# Designing a minibinder for an Allisonella ribosome-associated protein

The target is a ribosome-associated protein from Allisonella, or possibly one domain of it: MKQWTIRGEYIQLDQLLKKYDVISSGGQIGSYLAENEVTLNGTPVHEKRKKIRPGDTLRLSGEDIQILGED

The starting design is a 92-residue minibinder: QEVIEPDPDEPIDPRIDAALDYVDDRTEALLNNNEIQPGGTVQVDYTDGNNTYTADVEVSPGFDEDEYRLRVSITVGGVILIFDLPLVVPPQ

The two are predicted to dock like this:
């Protein structure tokens, strides 16, 4: 399972995908969500700015990613 | 003067949503071009062809060198909408 790290209490989905180069700019998040299935802890996500926290499992188009905290 | 702090995790007016997308892109461009610095403010105008939304953007440092916090204020119909948003600016 791939692992991504975040600092602080949370990151927003659009910024997380930008951080890990899934999208090139924040404005691309709408197109990405329209074309790709995203789940957070098994629940579908449609919100561009969904809060993602350490311990969450994110699934992007069939690939599971474990979200870890980094102090 | 009424001030509302919508939860960005919840559905919002599509026109305001689009304005926030533009603020993200524009603020990142300004930071990359050294036109603004953390601790600074900037005014960003977004238009959908019918309306112009003026956003006042306060930029603060985030947890990492390439991360920031934005306090975005948009006035609509006498109401001030305030958003507290993270911004990631990937290295060039």
């Amino acid at each position: 399972m791939k692992q991504w790290t975040i600092r602080g209490e949370y990151i927003q989905l659009d910024q997380l995908l930008k951080k890990y180069d899934v999208i090139s700019s924040g404005g691309q998040i709408g197109s990405y969500l329209a074309e790709n299935e995203v789940t957070l802890n098994g629940t579908p996500v449609h919100e561009k700015r969904k809060k993602i926290r350490p311990g969450d499992t994110l699934r992007l188009s069939g690939e599971d990613i474990q979200i870890l905290g980094e102090d | 003067q009424e001030v509302i702090e919508p939860d960005p995790d919840e559905p919002i007016d599509p026109r305001i949503d689009a304005a926030l997308d533009y603020v993200d892109d524009r603020t990142e461009a300004l930071l990359n071009n050294n036109e603004i610095q953390p601790g600074g403010t900037v005014q960003v105008d977004y238009t959908d062809g019918n309306n112009t939304y003026t956003a006042d953007v306060e930029v603060s440092p985030g947890f990492d060198e390439d991360e920031y916090r934005l306090r975005v204020s948009i006035t609509v119909g006498g109401v001030i909408l305030i958003f507290d948003l993270p911004l990631v600016v990937p290295p060039q």

Every structure and outcome here is a computed prediction, and none has been confirmed by experiment.

## Loops, first helix and fourth strand

What happens with P8D+V88L? The binder's loop residue Pro8 rests on the target's Arg49, while Val88, in the fourth strand, lies against the target's Gln15 and Lys19 and hydrogen-bonds through its backbone to Gln15 and Lys18. Predicted affinity decreases sharply. Asp8 forms salt bridges with the target's Lys51 and Arg53, and Leu88 keeps valine's contacts, but the binder's Asp9, Asp24 and Asp25 each lose an interaction. Either swap could be responsible.

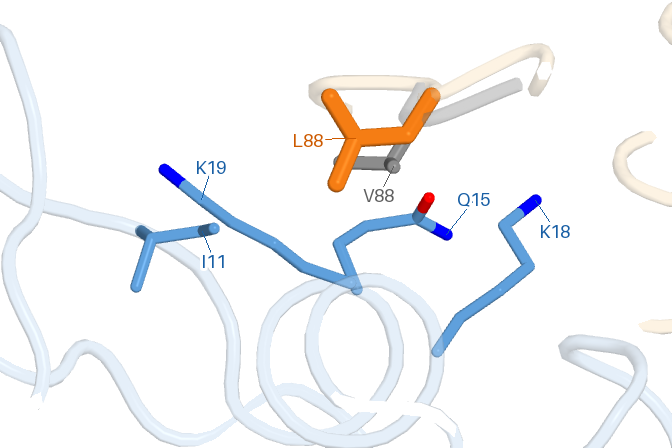
V88L beside the target's Ile11, Gln15, Lys18 and Lys19, with the old side chain gray, the new one orange and target residues blue. Here and below, any dashes link polar atoms that lie close in one sampled model; the text follows the consensus of the predictions, so the two can differ.

Does D64E matter, given that this loop aspartate forms a salt bridge with the target's Arg7? The swap is predicted to be tolerated, and the starting design remains the current lead. Glu64 keeps the bridge and leans on Arg7, but also nears the target's Glu70, whose like charge may offset any gain.

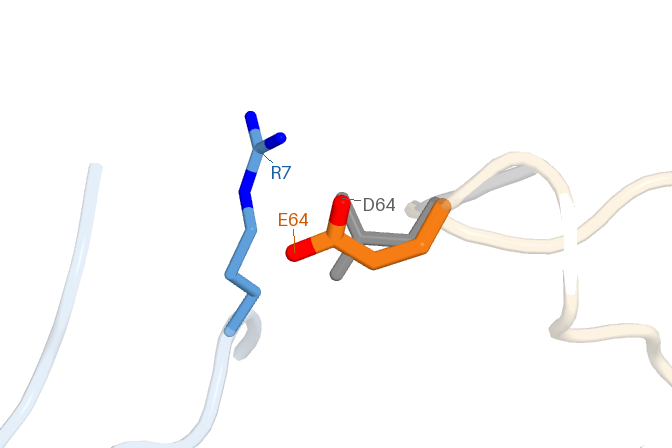
D64E with the target's Arg7.

How does L20W fare in the first helix, where leucine touches the target's Arg49? Predicted affinity is lower. Tryptophan still meets Arg49, but the binder's Pro8 and Asp9 lose their packing on the target's Arg49 and Lys50. The bulky ring may be displacing that loop.

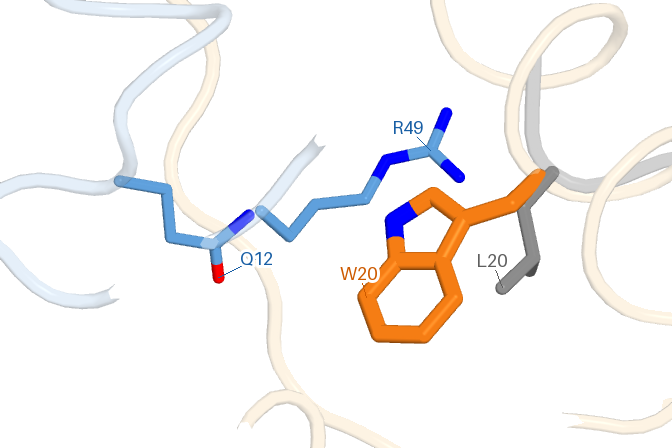
L20W near the target's Gln12 and Arg49.

What about D25S+P90D? The helix residue Asp25 hydrogen-bonds to the backbone of the target's Gly26 and Gly27, and the loop residue Pro90 sits against its Lys18. The pair is predicted to weaken binding. Neither new residue holds a steady target contact, and although the binder's Asp64 gains a bridge to the target's Lys19, packing near Lys48 through Lys50 is lost. The two swaps' effects cannot be separated.

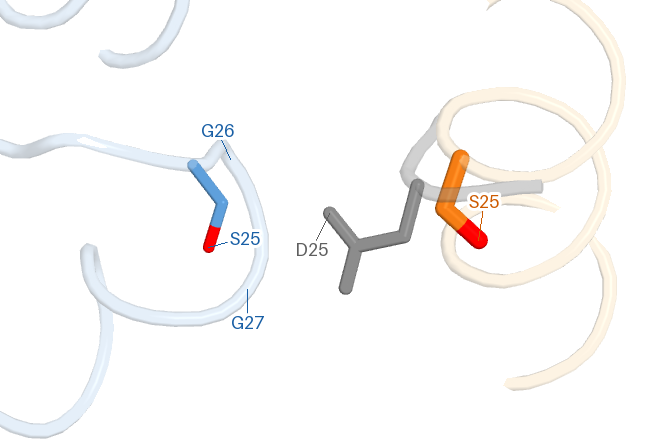
D25S beside the target's Ser25, Gly26 and Gly27.

What does P86A do in the fourth strand, where proline lies against the target's Gln12 and Gln15? It is predicted to be advantageous, and this design becomes the current lead. Ala86 makes a backbone hydrogen bond to Gln12, which the binder's Leu85 now also touches. Proline has no backbone NH to donate, so replacing it probably lets the strand bond more fully with the target.

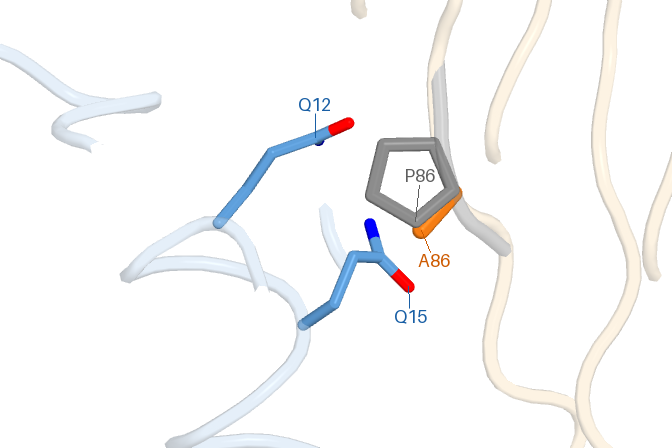
P86A with the target's Gln12 and Gln15.

Can V88Q stand in for a valine that now nestles against the target's Gln15, Lys18 and Lys19? The swap is predicted to be very damaging. Gln88 keeps the backbone bonds and loses only the packing on Lys18, which hardly explains so large a drop. Valine's compact, branched shape favors a strand conformation and may be what matters.

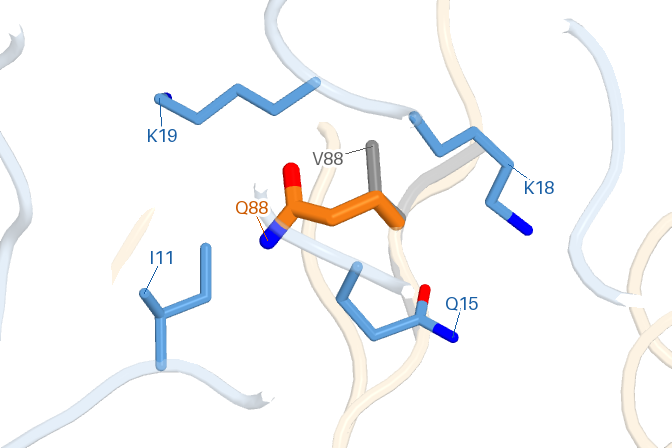
V88Q among the target's Ile11, Gln15, Lys18 and Lys19.

## Facing the target's Glu47 to Lys51 loop and its neighbors

How does D9Y play out, with the binder's loop aspartate lying against the target's Lys50 and Lys51? Predicted affinity decreases. Tyrosine touches the same two lysines, so the contacts offer no clear explanation, but giving up a negative charge beside them is a plausible cost.

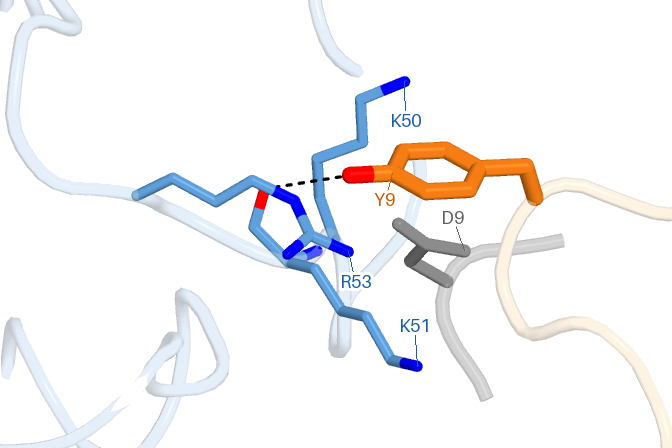
D9Y near the target's Lys50, Lys51 and Arg53, with the old binder laid onto the new pose.

And D21Y, which replaces a helix aspartate that forms salt bridges with the target's Lys48 and Arg49? Predicted affinity increases greatly, and the current lead now carries Tyr21 alongside Ala86. The tyrosine hydrogen-bonds to the target's Asp14 and packs against Asp14, Gly26, Gly27, Ile29 and Arg49. Glycines leave room for a ring to approach the backbone, and this broad fit probably outweighs the lost salt bridges.

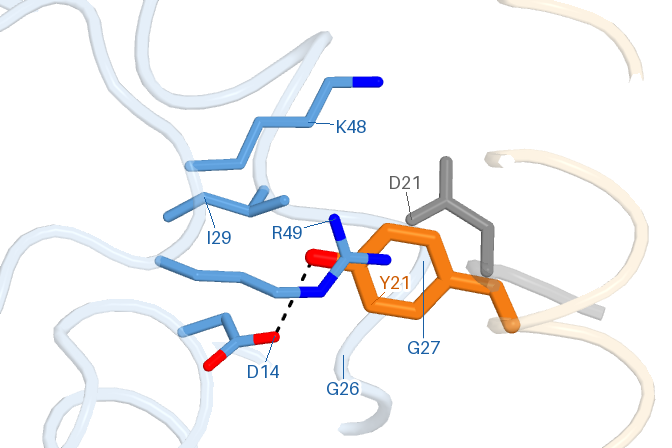
D21Y among the target's Asp14, Gly26, Gly27, Ile29, Lys48 and Arg49.

## Around the target's Arg7, Gln15 and Lys50

What comes of F63P+D64E? In this binder loop, Phe63 covers the target's Arg7 and Gly8, while Asp64 bridges to Arg7 and Lys19. Predicted affinity is about the same, so neither swap is kept. Pro63 covers the same residues, and Glu64 keeps the Lys19 bridge while touching Arg7 without bridging to it. The loop seems accommodating.

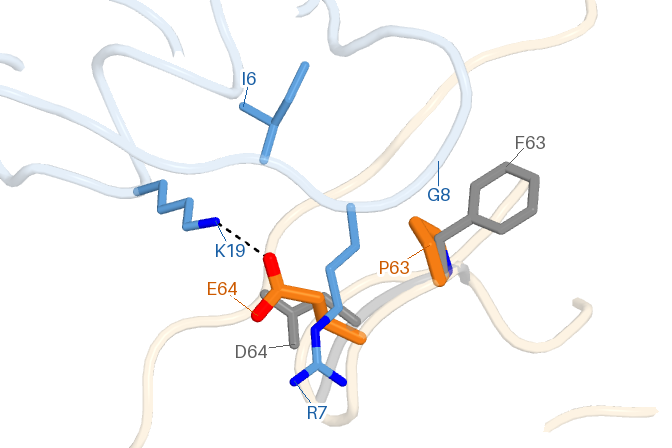
F63P+D64E with the target's Ile6, Arg7, Gly8 and Lys19.

How does L20Y fare, now that the binder's leucine only grazes the target's Arg49? It is predicted to weaken binding severely. Tyr20 hydrogen-bonds to the target's Gln12, Asp14 and Gln15 and packs on Asp14 and Arg49, but the binder's Tyr21 loses its own contact with Arg49. As with tryptophan, a large ring here seems to disturb its neighbors, whatever contacts it adds.

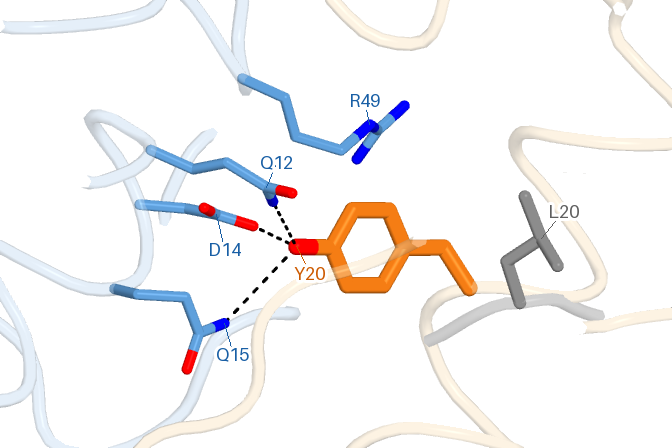
L20Y with the target's Gln12, Asp14, Gln15 and Arg49.

Does D9E change things, with the binder's aspartate touching the target's Lys50 and close to the like-charged Glu47? It is predicted to be tolerated, leaving the current lead in place. Glu9 bridges to Lys50 and hydrogen-bonds to the backbone of Lys51, but the binder's Asp7 loses its bridge to Lys51. One interaction appears to be traded for another.

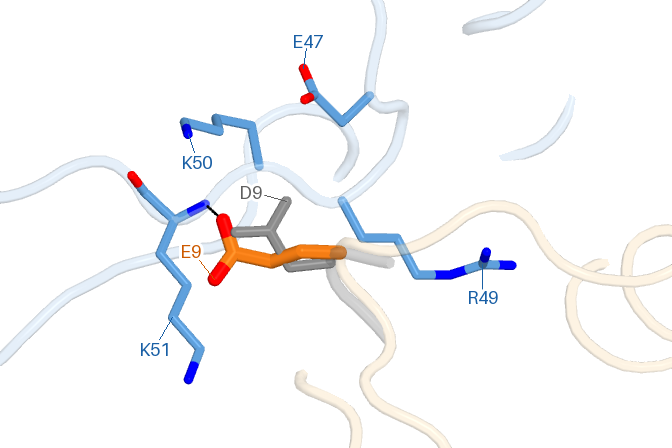
D9E near the target's Glu47, Arg49, Lys50 and Lys51.

What does V88H do to the strand, where valine packs against the target's Gln15 and Lys19? Predicted affinity is lower. His88 retains the backbone bonds but shifts its packing from Gln15 to Lys18, and the binder's Glu67 loses a bridge to Lys19. This again suggests that the site suits a small, branched side chain.

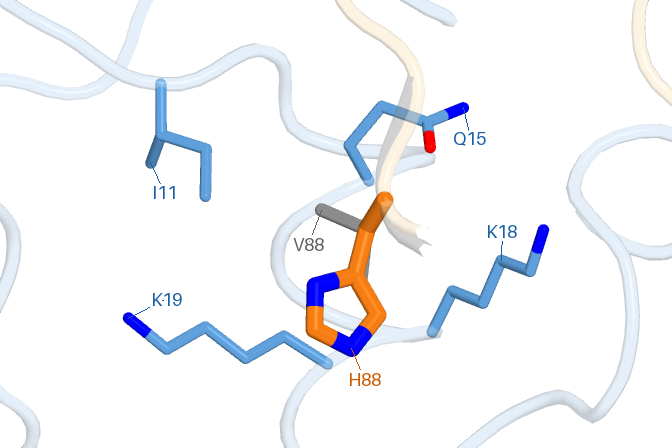
V88H among the target's Ile11, Gln15, Lys18 and Lys19.

With F63Q, what happens when the binder's ring over the target's Arg7 and Gly8 becomes an amide? Predicted affinity hardly moves, and the swap is not kept. Gln63 touches both residues, though the binder's Glu67 loses its bridge to the target's Lys19. An aromatic ring appears unnecessary here.

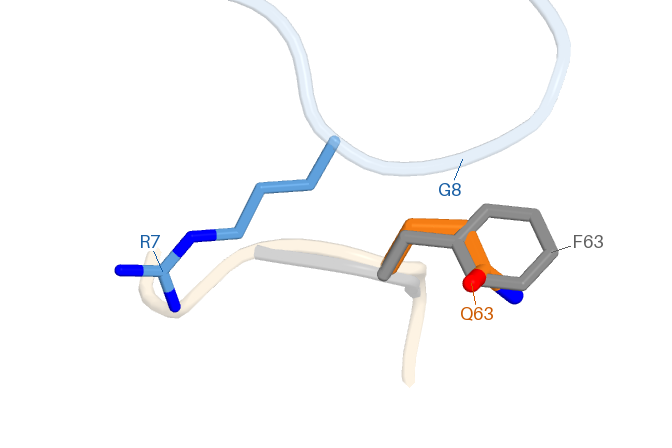
F63Q with the target's Arg7 and Gly8.

## Along the fourth strand

What follows from F63P+A86Q, where Phe63 covers the target's Arg7 and Gly8 and Ala86 has a backbone bond to its Gln12? The pair is predicted to strengthen binding, and both swaps join the current lead. Pro63 keeps the old contacts. Gln86 keeps the backbone bond, adds side-chain hydrogen bonds to the backbone of the target's Tyr10 and Gln12, and packs along Tyr10, Ile11 and Gln12. Those additions offer a plausible reason, although neither swap is tested alone.

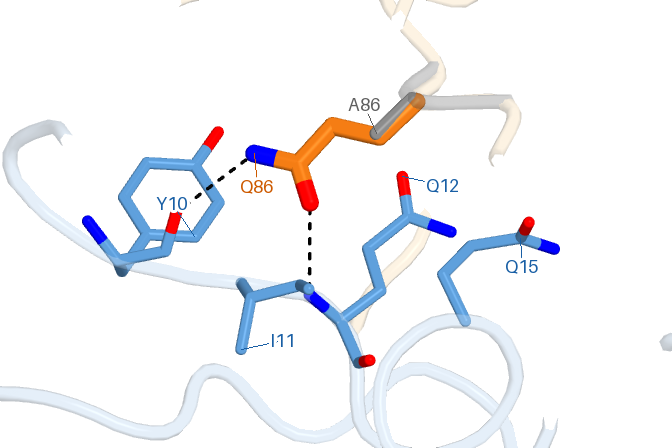
A86Q along the target's Tyr10, Ile11, Gln12 and Gln15.

Does L87H make a difference, when this binder leucine only brushes the target's Gln15 and Lys18? The swap is predicted to be damaging. Histidine is just as peripheral, and the binder's Asp24 even gains bonds to those two residues, so the contacts do not explain the result. Leucine may help support the binder's own fold.

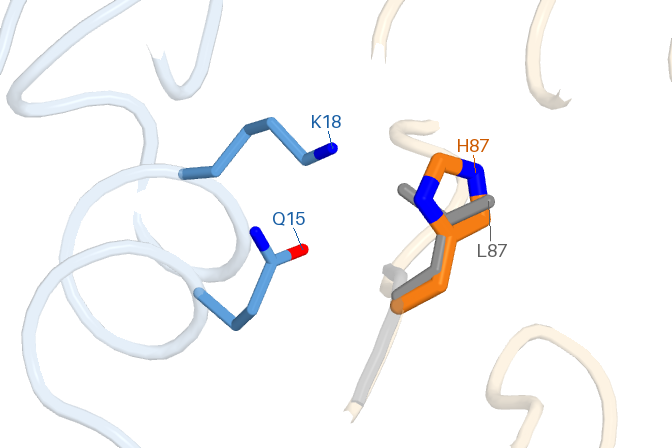
L87H near the target's Gln15 and Lys18.

## The N-terminal loop and first helix

What of D7Y, at a loop aspartate that forms a salt bridge with the target's Lys51? Predicted affinity decreases. Tyr7 finds no lasting contact with the target, so the charge pair is apparently lost with nothing in return.

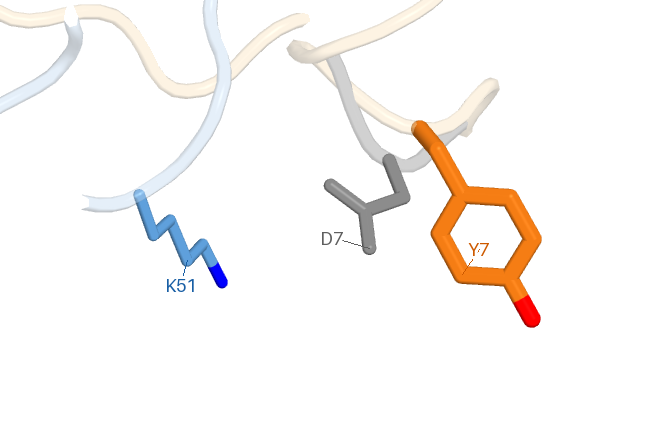
D7Y with the target's Lys51.

How does Y21Q turn out, given tyrosine's hydrogen bond to the target's Asp14 and its packing from Gly26 across to Arg49? It is predicted to weaken binding and is not kept. Gln21 touches only Gly26 and Gly27, giving up Asp14, Ile29 and Arg49. Like aspartate, it probably cannot span the site as tyrosine does.

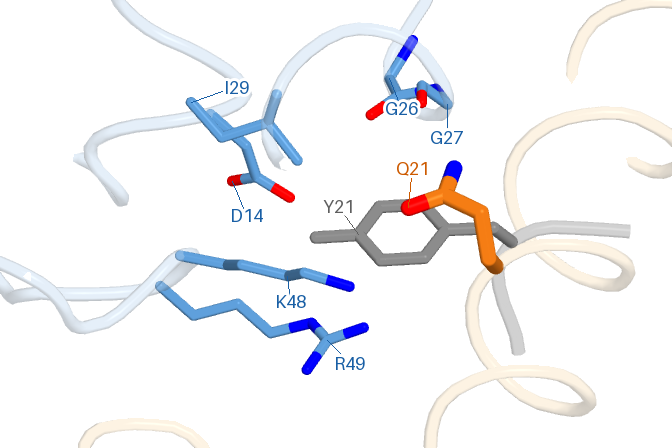
Y21Q among the target's Asp14, Gly26, Gly27, Ile29, Lys48 and Arg49.

## What this target wants from a binder

The best design carries D21Y+F63P+P86Q relative to the start, with much higher predicted affinity and a confidently modelled interface: QEVIEPDPDEPIDPRIDAALYYVDDRTEALLNNNEIQPGGTVQVDYTDGNNTYTADVEVSPGPDEDEYRLRVSITVGGVILIFDLQLVVPPQ

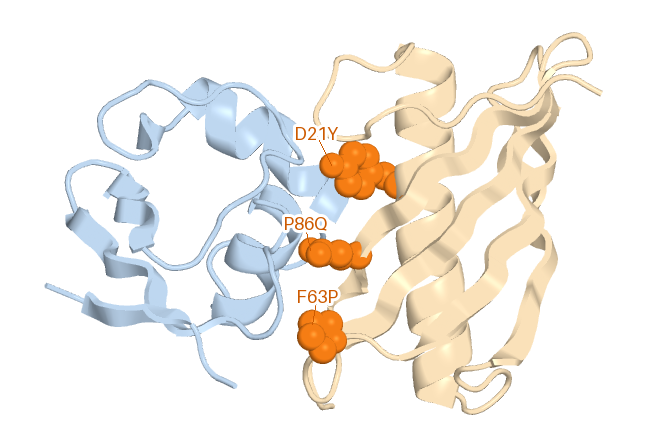
The final complex, with the target pale blue, the binder pale orange and side chains that differ from the start as orange spheres.

The predictions favor two main anchors. One is tyrosine at binder position 21, lying over the target's Gly26, Gly27 and Ile29 and hydrogen-bonding to Asp14. The other is the fourth strand, bonded through its backbone to the target's Gln12, Gln15 and Lys18. There, position 86 appears to need a free backbone NH, with glutamine in the best design, and position 88 does best with valine.

Around these anchors, the predictions favor acidic side chains facing the target's basic ones. The binder's Asp7 pairs with Lys51, and either acid serves at positions 9 and 64. Its Asp17, Glu28 and Glu67 also form salt bridges, though they are never varied. Position 63 is permissive, accepting phenylalanine, glutamine or proline.

The predictions argue against large rings at binder position 20, tyrosine at 7 or 9, histidine at 87, and longer polar side chains at 88. Extra contacts alone are a poor guide, since a swap can add several while unsettling the residues around it.